# Reshaping a nanobody against a plant leucine-rich repeat protein

Our starting design is a nanobody that lays its three CDR loops across the strands of its target, a disease resistance R13L4/SHOC-2-like LRR domain-containing protein from Solanoideae. Every structure and outcome here comes from computation, and none from experiment.

The target, possibly one domain of the full protein: MTKLRSLTVSSESPLDQSIKMESLTKSTKNLEKLKLQVHMKKLPEWFGSLNCLHSLYRFKNFLTEDPFPILGKLPSLAILTLASSAYKNSIVNFPPGGFPKLKLLRILGMENWTTWMPIEKGSMPEIQFLLIADCPRLTSLPDGFNHLTSLDDLTFMDMSLVFAHKLQKRDKWKISHVKEGQIVKEKLNTPHVN

The starting nanobody, numbered sequentially rather than by an antibody scheme: QVQLQESGGGLVQAGGSLRLSCAASGSRPSFWTVTWYRQAPGKQREWVATMEPVDRKSYASSVEGRFTLSRDNAKNTVYLQMNSLKPEDTAVYYCNLRIADTEYWGQGTQVTVSS

Modelled complex:
């Protein structure tokens, strides 16, 4: 369907579907919204050709290979959501000059994420809204977070006490550029050992 | 943890206007897809309008041109401005916030349009 603008792909299969996703349609050239709930180790290379894609919702994908080089080159991507184990690696690296039109980034439930690589000036130049929630192993903001000068709203929910303490102390200057008041909701007095 | 409160409903004569509000606590509506639905007595719930993050908007054909979505980020509130109201617009209006497989609903606000 050459007029397809929105697509949802869901599978409850626990098996890696990367090969099937690679064969999934070239008819998706005009997609503007894509919602994926499919187990896959890596993004198909054809994702880099989704030049009209505005919104990408990814959850329960269990990616182990880095998706950010492919996603960061998308010329129209404005909304990116990574939720419920969409990415299983411990390192998040937003490529230099990447995500030229990204305005909203939501990261929820990245349970293995420990390392946020430095953000270079010029990365995510139009980012306005950032939500990070339930990422229990992340302990600090990266160097270069202050380069995100277009950021209006920044929300952290259900983060570790270590993260909250560092945000109030060593990382506080990294968010001084944010225009709207910030809400940090931590799980105080909740001894979850998971 | 997110809670929604709709308000602004009431009784209005045909041709009149109302502004519905959907106020959120526990999260900001700008992070969510916000959708208004309505349900008249004895009928199935129907879609009215959707505001995507970053202000993309869409409307049901029955309300397009008469209803307008807007947002006030400082008040964590999304508005549905309803103009040129008709008796067939009478319903309980519900606000829904959604990200991925997570959603929250308000309790609804009654709109009654008399002829």
């Amino acid at each position: 369907m050459t007029k397809l603008r929105s697509l949802t792909v869901s599978s409850e299969s626990p098996l890696d579907q990367s090969i099937k996703m690679e064969s999934l349609t070239k008819s998706t050239k005009n997609l503007e919204k894509l919602k994926l709930q499919v187990h896959m180790k890596k993004l198909p290379e054809w994702f880099g050709s989704l030049n009209c894609l505005h919104s990408l919702y990814r959850f329960k994908n269990f990616l182990t290979e880095d998706p950010f080089p492919i996603l960061g080159k998308l010329p129209s991507l404005a909304i990116l959501t990574l939720a419920s184990s969409a990415y299983k690696n411990s390192i998040v690296n937003f490529p230099p000059g990447g995500f030229p039109k990204l305005k909203l980034l939501r990261i929820l439930g990245m349970e293995n994420w420990t390392t946020w690589m430095p953000i270079e000036k010029g990365s995510m130049p139009e980012i306005q809204f950032l939500l990070i929630a339930d990422c229990p192993r992340l302990t600090s903001l990266p160097d270069g977070f202050n380069h995100l000068t277009s950021l209006d709203d920044l929300t952290f929910m259900d983060m570790s006490l270590v993260f909250a303490h560092k945000l109030q102390k060593r990382d506080k200057w990294k968010i001084s550029h944010v225009k709207e008041g910030q809400i940090v909701k931590e799980k105080l007095n909740t001894p979850h050992v998971n | 943890q997110v809670q929604l409160q709709e308000s602004g409903g009431g009784l209005v004569q045909a041709g009149g206007s109302l502004r519905l509000s959907c106020a959120a606590s526990g999260s900001r509506p700008s992070f969510w897809t916000v959708t208004w639905y309505r349900q008249a007595p004895g009928k199935q719930r129907e879609w009215v309008a959707t505001m995507e993050p970053v202000d993309r908007k869409s409307y049901a054909s029955s309300v397009e041109g008469r209803f307008t979505l807007s947002r006030d980020n400082a008040k964590n509130t999304v508005y549905l401005q309803m103009n040129s109201l008709k008796p067939e617009d009478t319903a309980v209006y519900y606000c829904n916030l959604r990200i991925a497989d997570t959603e929250y609903w308000g309790q609804g606000t009654q709109v009654t349009v008399s002829s």

In CDR1, R28 forms salt bridges with target D153 and E180, while F31 lies among target L104, F129, L130, L131, D153 and T155, its backbone hydrogen-bonded to target R106. In CDR2, E52 pairs with target K33, P53 and V54 meet target L104, and R56 leans on target H54. In CDR3, I99 touches target R106 and L108, A100 meets target F59, and D101 pairs with target K60.

Each round makes replacements in the parent sequence, meaning the best design so far.

## Round 1: E52D and V54L

We begin in CDR2, where E52 pairs with target K33 and V54 touches target I79 and L104. As a variant of the parent sequence, E52D with V54L is predicted to bind about equally well, so we keep the parent.

The shorter aspartate gives up the salt bridge and rests against target I79. The leucine reaches target A78, I79, K103 and F129. A loss and a gain may be cancelling.

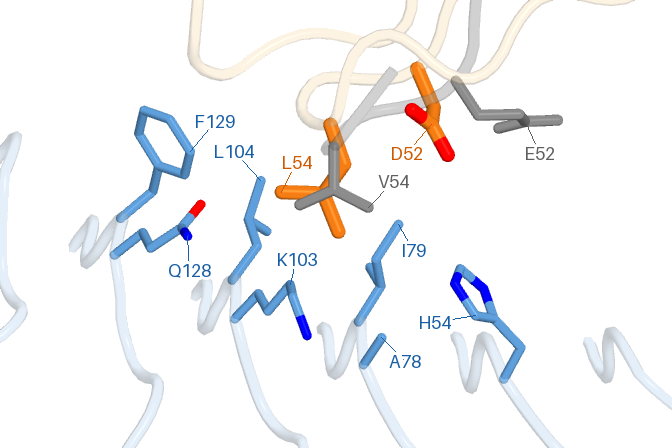
V54L and E52D near target A78, I79, K103 and F129, with old side chains gray, new ones orange and target residues blue. Only one of the repeated predictions is pictured each time, with dashes for its possible hydrogen bonds; the text counts only contacts that most of the models share.

## Round 2: R56W and A100L

Binder R56 rests on target H54, and binder A100 on target F59. My read of the prediction for R56W with A100L: probably a gain in affinity. Both carry forward.

The tryptophan covers target H54, A78 and I79, and the leucine spans target Y57, F59 and A83. Binder T102 gains a hydrogen bond to the backbone of target N189, while binder D101 loses target K60. Extra hydrophobic burial is a plausible reason, though we can't divide the credit.

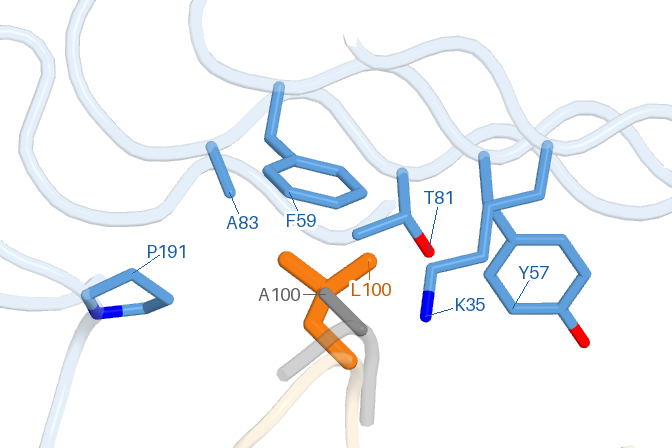
A100L beside target Y57, F59 and A83.

## Round 3: R28D

Binder R28 bridges to target D153 and E180 and touches target Q182. If we apply R28D, predicted binding goes down sharply.

The complex can no longer be modelled reliably. We have put a negative charge beside two carboxylates, so attraction presumably turns into repulsion.

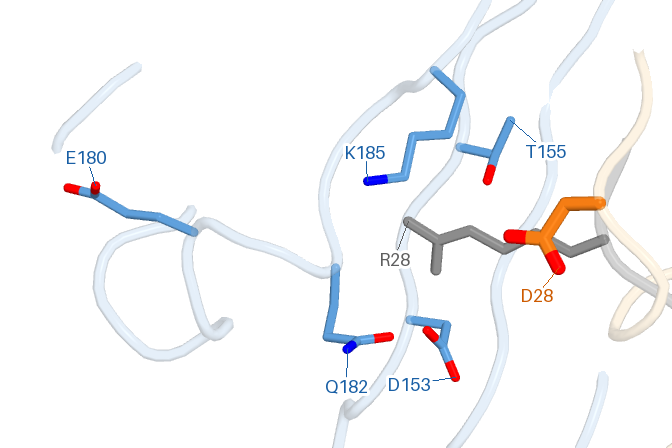
R28D near target D153, E180 and Q182.

## Round 4: T33I and D101N

Binder T33 just grazes target Y57, and binder D101 now pairs with target K35. T33I with D101N yields a binder expected to grip far less firmly than its parent.

No dependable placement emerges. Asparagine cannot form that salt bridge, and isoleucine may crowd the tyrosine; either could be responsible.

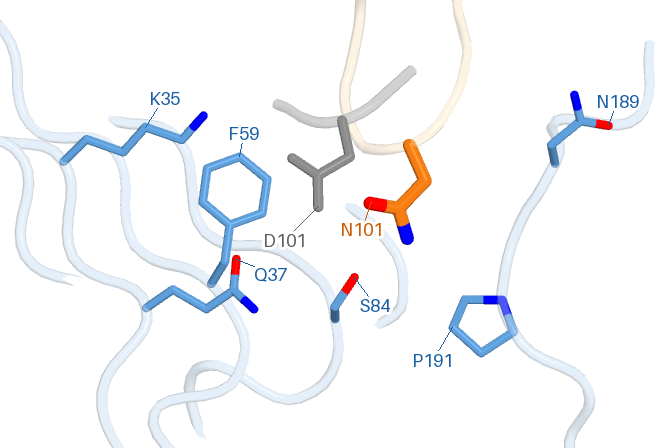
D101N near target K35 and F59.

## Round 5: R28K, W32P and V54P

Binder R28 holds the acidic pair, W32 touches target L188, and V54 meets target I79, K103 and F129. The variant carrying R28K, W32P and V54P is a much weaker binder in the model.

Its position on the target is uncertain. Prolines restrict the backbone and may distort both loops, so this tells us little about the lysine.

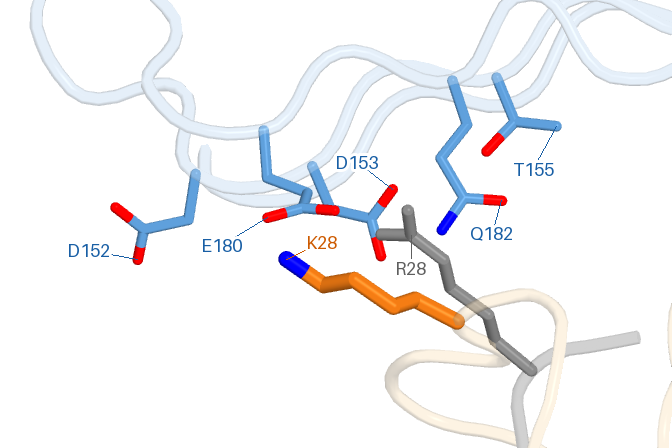
R28K near target D153, T155 and E180.

## Round 6: T33H, W56R and E103D

Binder T33 brushes target Y57, W56 covers target H54, A78 and I79, and binder E103 has no lasting partner. I read T33H, W56R and E103D together as a probable loss in predicted affinity.

We get no trustworthy structure to inspect. Both designs that enlarge binder position 33 have fared badly, hinting at limited room, but neither changes it alone.

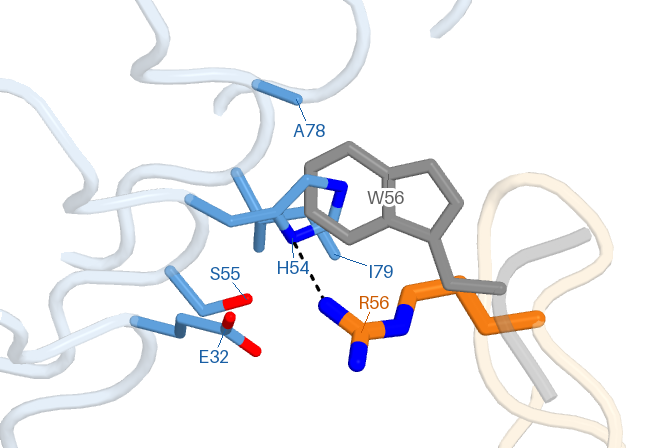
W56R near target H54, A78 and I79.

## Round 7: R28H and R98I

Binder R28 pairs with target D153 and E180, while binder R98 makes no steady contact. Apply R28H with R98I, and computed binding falls steeply.

The model cannot settle on a binding mode. Histidine is shorter than arginine and mostly neutral, so it probably cannot sustain the salt bridges, though R98I may contribute too.

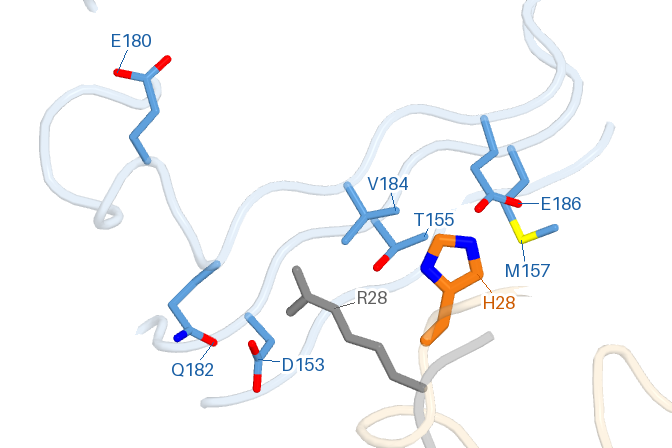
R28H near target D153, E180 and Q182.

## Round 8: S30V and D101E

Binder S30 lies against target F129, and binder D101 pairs with target K35. S30V with D101E gives a binder predicted to hold on more firmly, and it becomes our parent sequence.

The valine stays on target F129, plausibly a better partner for an aromatic ring than a polar serine. The glutamate touches target P191 instead of forming the salt bridge. Binder F31 gains contact with target L104, while binder V54 loses target F129. Which replacement matters more remains open.

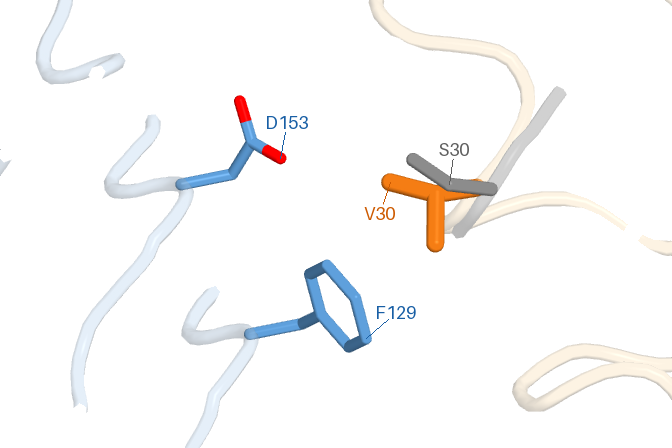
S30V beside target F129 and D153.

## Round 9: V54L

Binder V54 currently touches target I79, K103 and L104. As a variant of the parent, V54L is predicted to be a far stronger binder, and we carry it forward.

The leucine keeps those neighbours and adds target A78 and F129. The nanobody shifts, bringing its W32 against target R106, L108 and L131, while its Q1 loses a backbone hydrogen bond to target E186. One extra carbon seems to fill this patch better and reseat the binder. In round 1, E52D or the different parent may have masked that benefit.

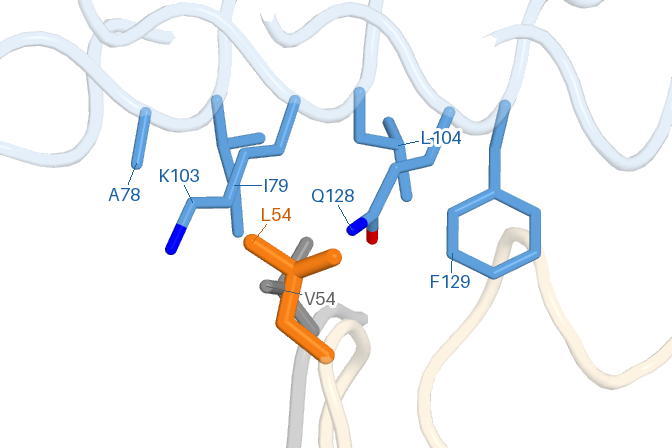
V54L among target A78, I79, K103, L104 and F129.

## Round 10: S27T and F31W

Binder S27 skims target M157, and binder F31 fills its site between target L104, F129, L131 and T155. Here's my read on S27T with F31W: probably a large drop in modelled affinity.

The threonine finds no steady partner. The tryptophan keeps much of the site but loses target D153 and T155, and as the binder moves, its W32 leaves target R106, L108 and L131. The larger ring may simply not fit.

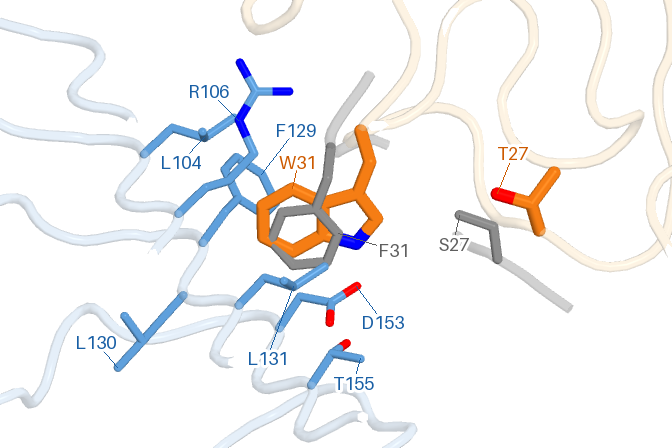
F31W and S27T, with target L104, R106, F129, L131 and T155.

## Round 11: E52Q, P53Y and E101D

Binder E52 pairs with target K33, and P53 touches target L104. Binder E101 now bridges to target K35, hydrogen-bonds to target Y57 and touches target F59. With E52Q, P53Y and E101D applied, binding is expected to go down a long way.

No reliable complex forms in the model. We have neutralized one acid, shortened another and removed a loop proline, and any of these might be costly.

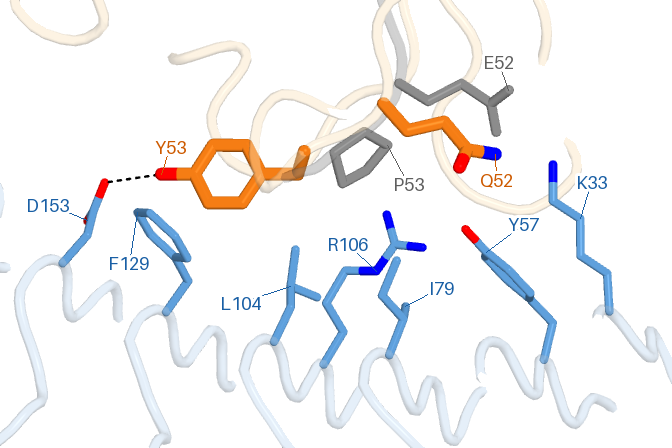
P53Y and E52Q near target K33, I79 and L104.

## Round 12: F31G, T102D and Y104F

Binder F31 occupies its largely hydrophobic site, T102 barely reaches target H192, and binder Y104 has no stable contact. F31G, T102D and Y104F yield a binder with a far looser predicted grip.

The placement is too uncertain to read. Glycine would leave the phenylalanine's site empty, making it my main suspect, although it isn't tested alone.

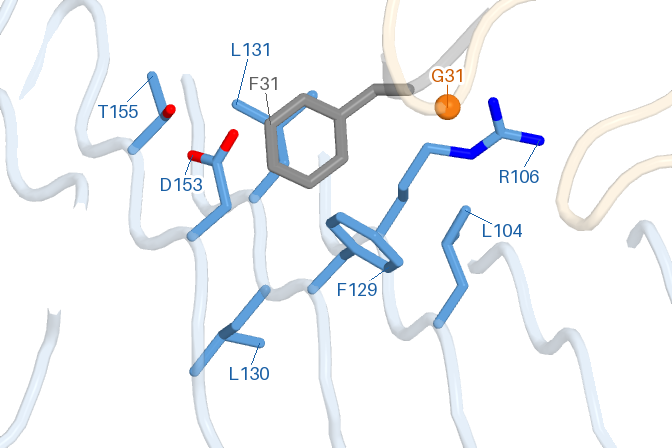
F31G amid target L104, F129, L130 and L131.

## Round 13: L100V and Y104W

Binder L100 sits against target Y57, A83 and L108, while binder Y104 lacks a regular partner. The L100V and Y104W variant is computed to be a much weaker binder than its parent.

The valine touches target F59 and A83, and the tryptophan finds target L188. The nanobody shifts, its Q1 regaining target E186 and its W32 losing target R106, L108 and L131. Valine may be too short, or the tryptophan may pull the binder out of position.

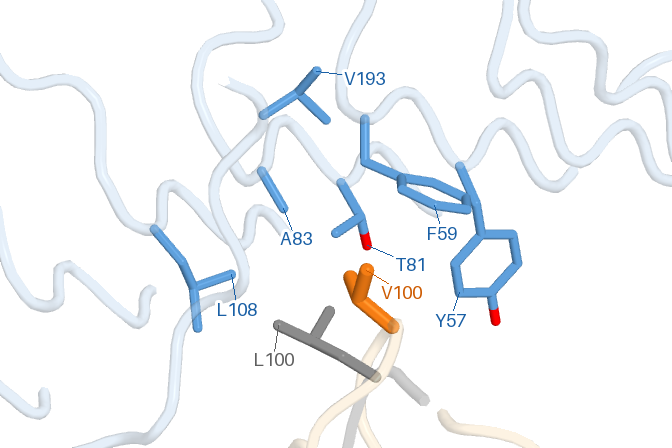
L100V near target Y57, F59, A83 and L108.

## Round 14: P29V, W56R and E103D

Binder P29 and E103 have no steady contacts, and W56 now touches only target H54. My read of the model for P29V, W56R and E103D: probably a gain in affinity. All three enter the parent sequence.

The valine and aspartate stay clear of the target, and the arginine only grazes target H54. Binder V30 gains target D153, and binder R98 no longer sits near the like-charged target K35. The replaced residues' own contacts don't explain the gain. W56R and E103D also appeared in round 6, so T33H or the earlier parent likely accounts for that loss.

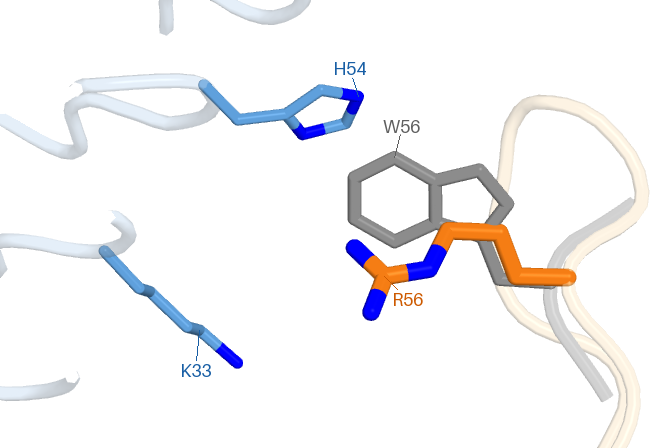
W56R near target K33 and H54.

## Round 15: R28K, V30S and L100V

Binder R28 pairs with target D153 and touches target T155 and Q182. Binder V30 meets target F129 and D153, and L100 meets target Y57, A83 and L108. If we apply R28K, V30S and L100V, predicted binding goes down.

The lysine keeps the salt bridge and hydrogen-bonds to target T155, but the serine only brushes its neighbours. The valine trades target Y57 for F59, and binder R98 is again close to target K35. Looser packing and repulsion could both contribute.

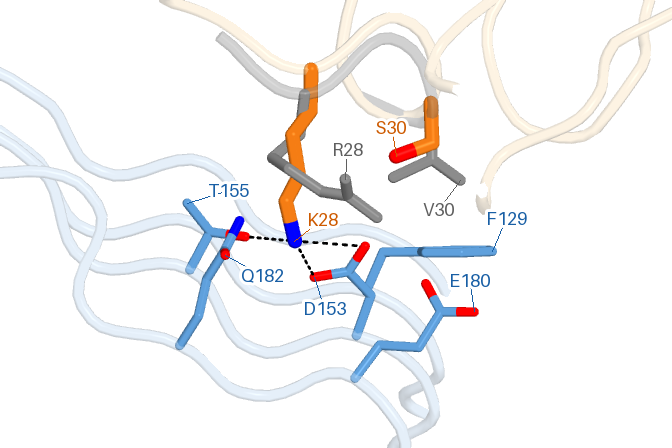
R28K and V30S near target F129, D153 and T155.

## Round 16: R28Y and P53Y

Binder R28 bridges to target D153, while P53 lightly touches target I79, L104 and R106. R28Y with P53Y yields a binder modelled to grip far less firmly.

The nanobody moves, with its Y28 on target M157 and its Y53 on target I79 and L104. Binder V30 loses target D153, L54 loses target A78, and E101 loses its hydrogen bond to target Y57. The missing positive charge and the added bulk are both plausible causes.

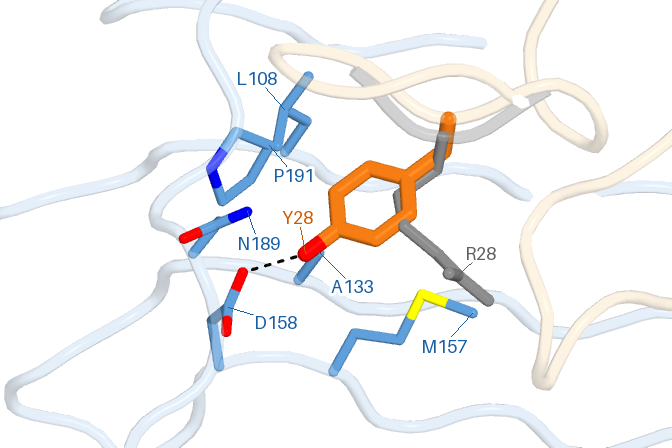
R28Y near target M157, with the old binder laid onto the new pose.

## Round 17: V30P, F31L and L100I

Binder V30 touches target F129 and D153, F31 fills its site, and L100 meets target Y57, A83 and L108. As a variant of the parent, V30P with F31L and L100I is a weaker predicted binder.

The proline keeps only target F129, and the isoleucine touches only target F59. Binder L31 retains just target L131 and the backbone bond to target R106. Binder L54 also loses target L104, and E101 its bond to target Y57. Shape seems to matter here as well as hydrophobicity.

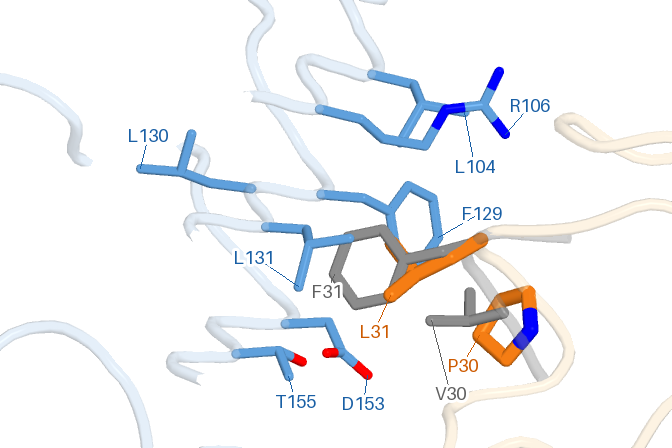
F31L and V30P near target L104, R106, F129 and L131.

## What this target wants

Our best design comes from round 14: QVQLQESGGGLVQAGGSLRLSCAASGSRVVFWTVTWYRQAPGKQREWVATMEPLDRKSYASSVEGRFTLSRDNAKNTVYLQMNSLKPEDTAVYYCNLRILETDYWGQGTQVTVSS

It carries P29V, S30V, V54L, A100L, D101E and E103D, with position 56 back at arginine. Its interface is modelled with confidence, and it is predicted to bind far better than the start.

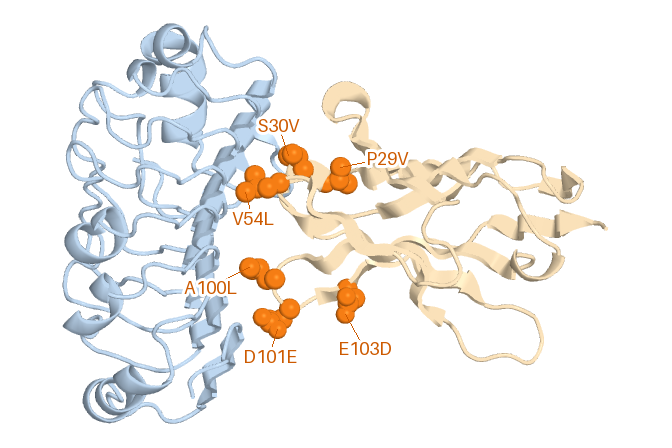
The whole final complex, with the target pale blue, the binder pale orange and side chains that differ from the start as orange spheres.

In CDR1, the predictions favor arginine at 28 for target D153, valine at 30 against target F129, and phenylalanine at 31 among target L104, F129 and L131. Binder W32 lies alongside, on target R106, L108 and L131.

In CDR2, they favor leucine at 54, spanning target A78, I79, K103, L104 and F129, our only gain traced to a single replacement. In CDR3, they favor leucine at 100 against target Y57, A83 and L108, and glutamate at 101 to reach target K35 and Y57.

They argue most directly against an acid at binder position 28. With less certainty, since these changes come in combinations, they disfavor resizing F31, β-branched residues at 100, bulk at 33 or 53, prolines at 30, 32 or 54, and shifts that pull W32 off its patch.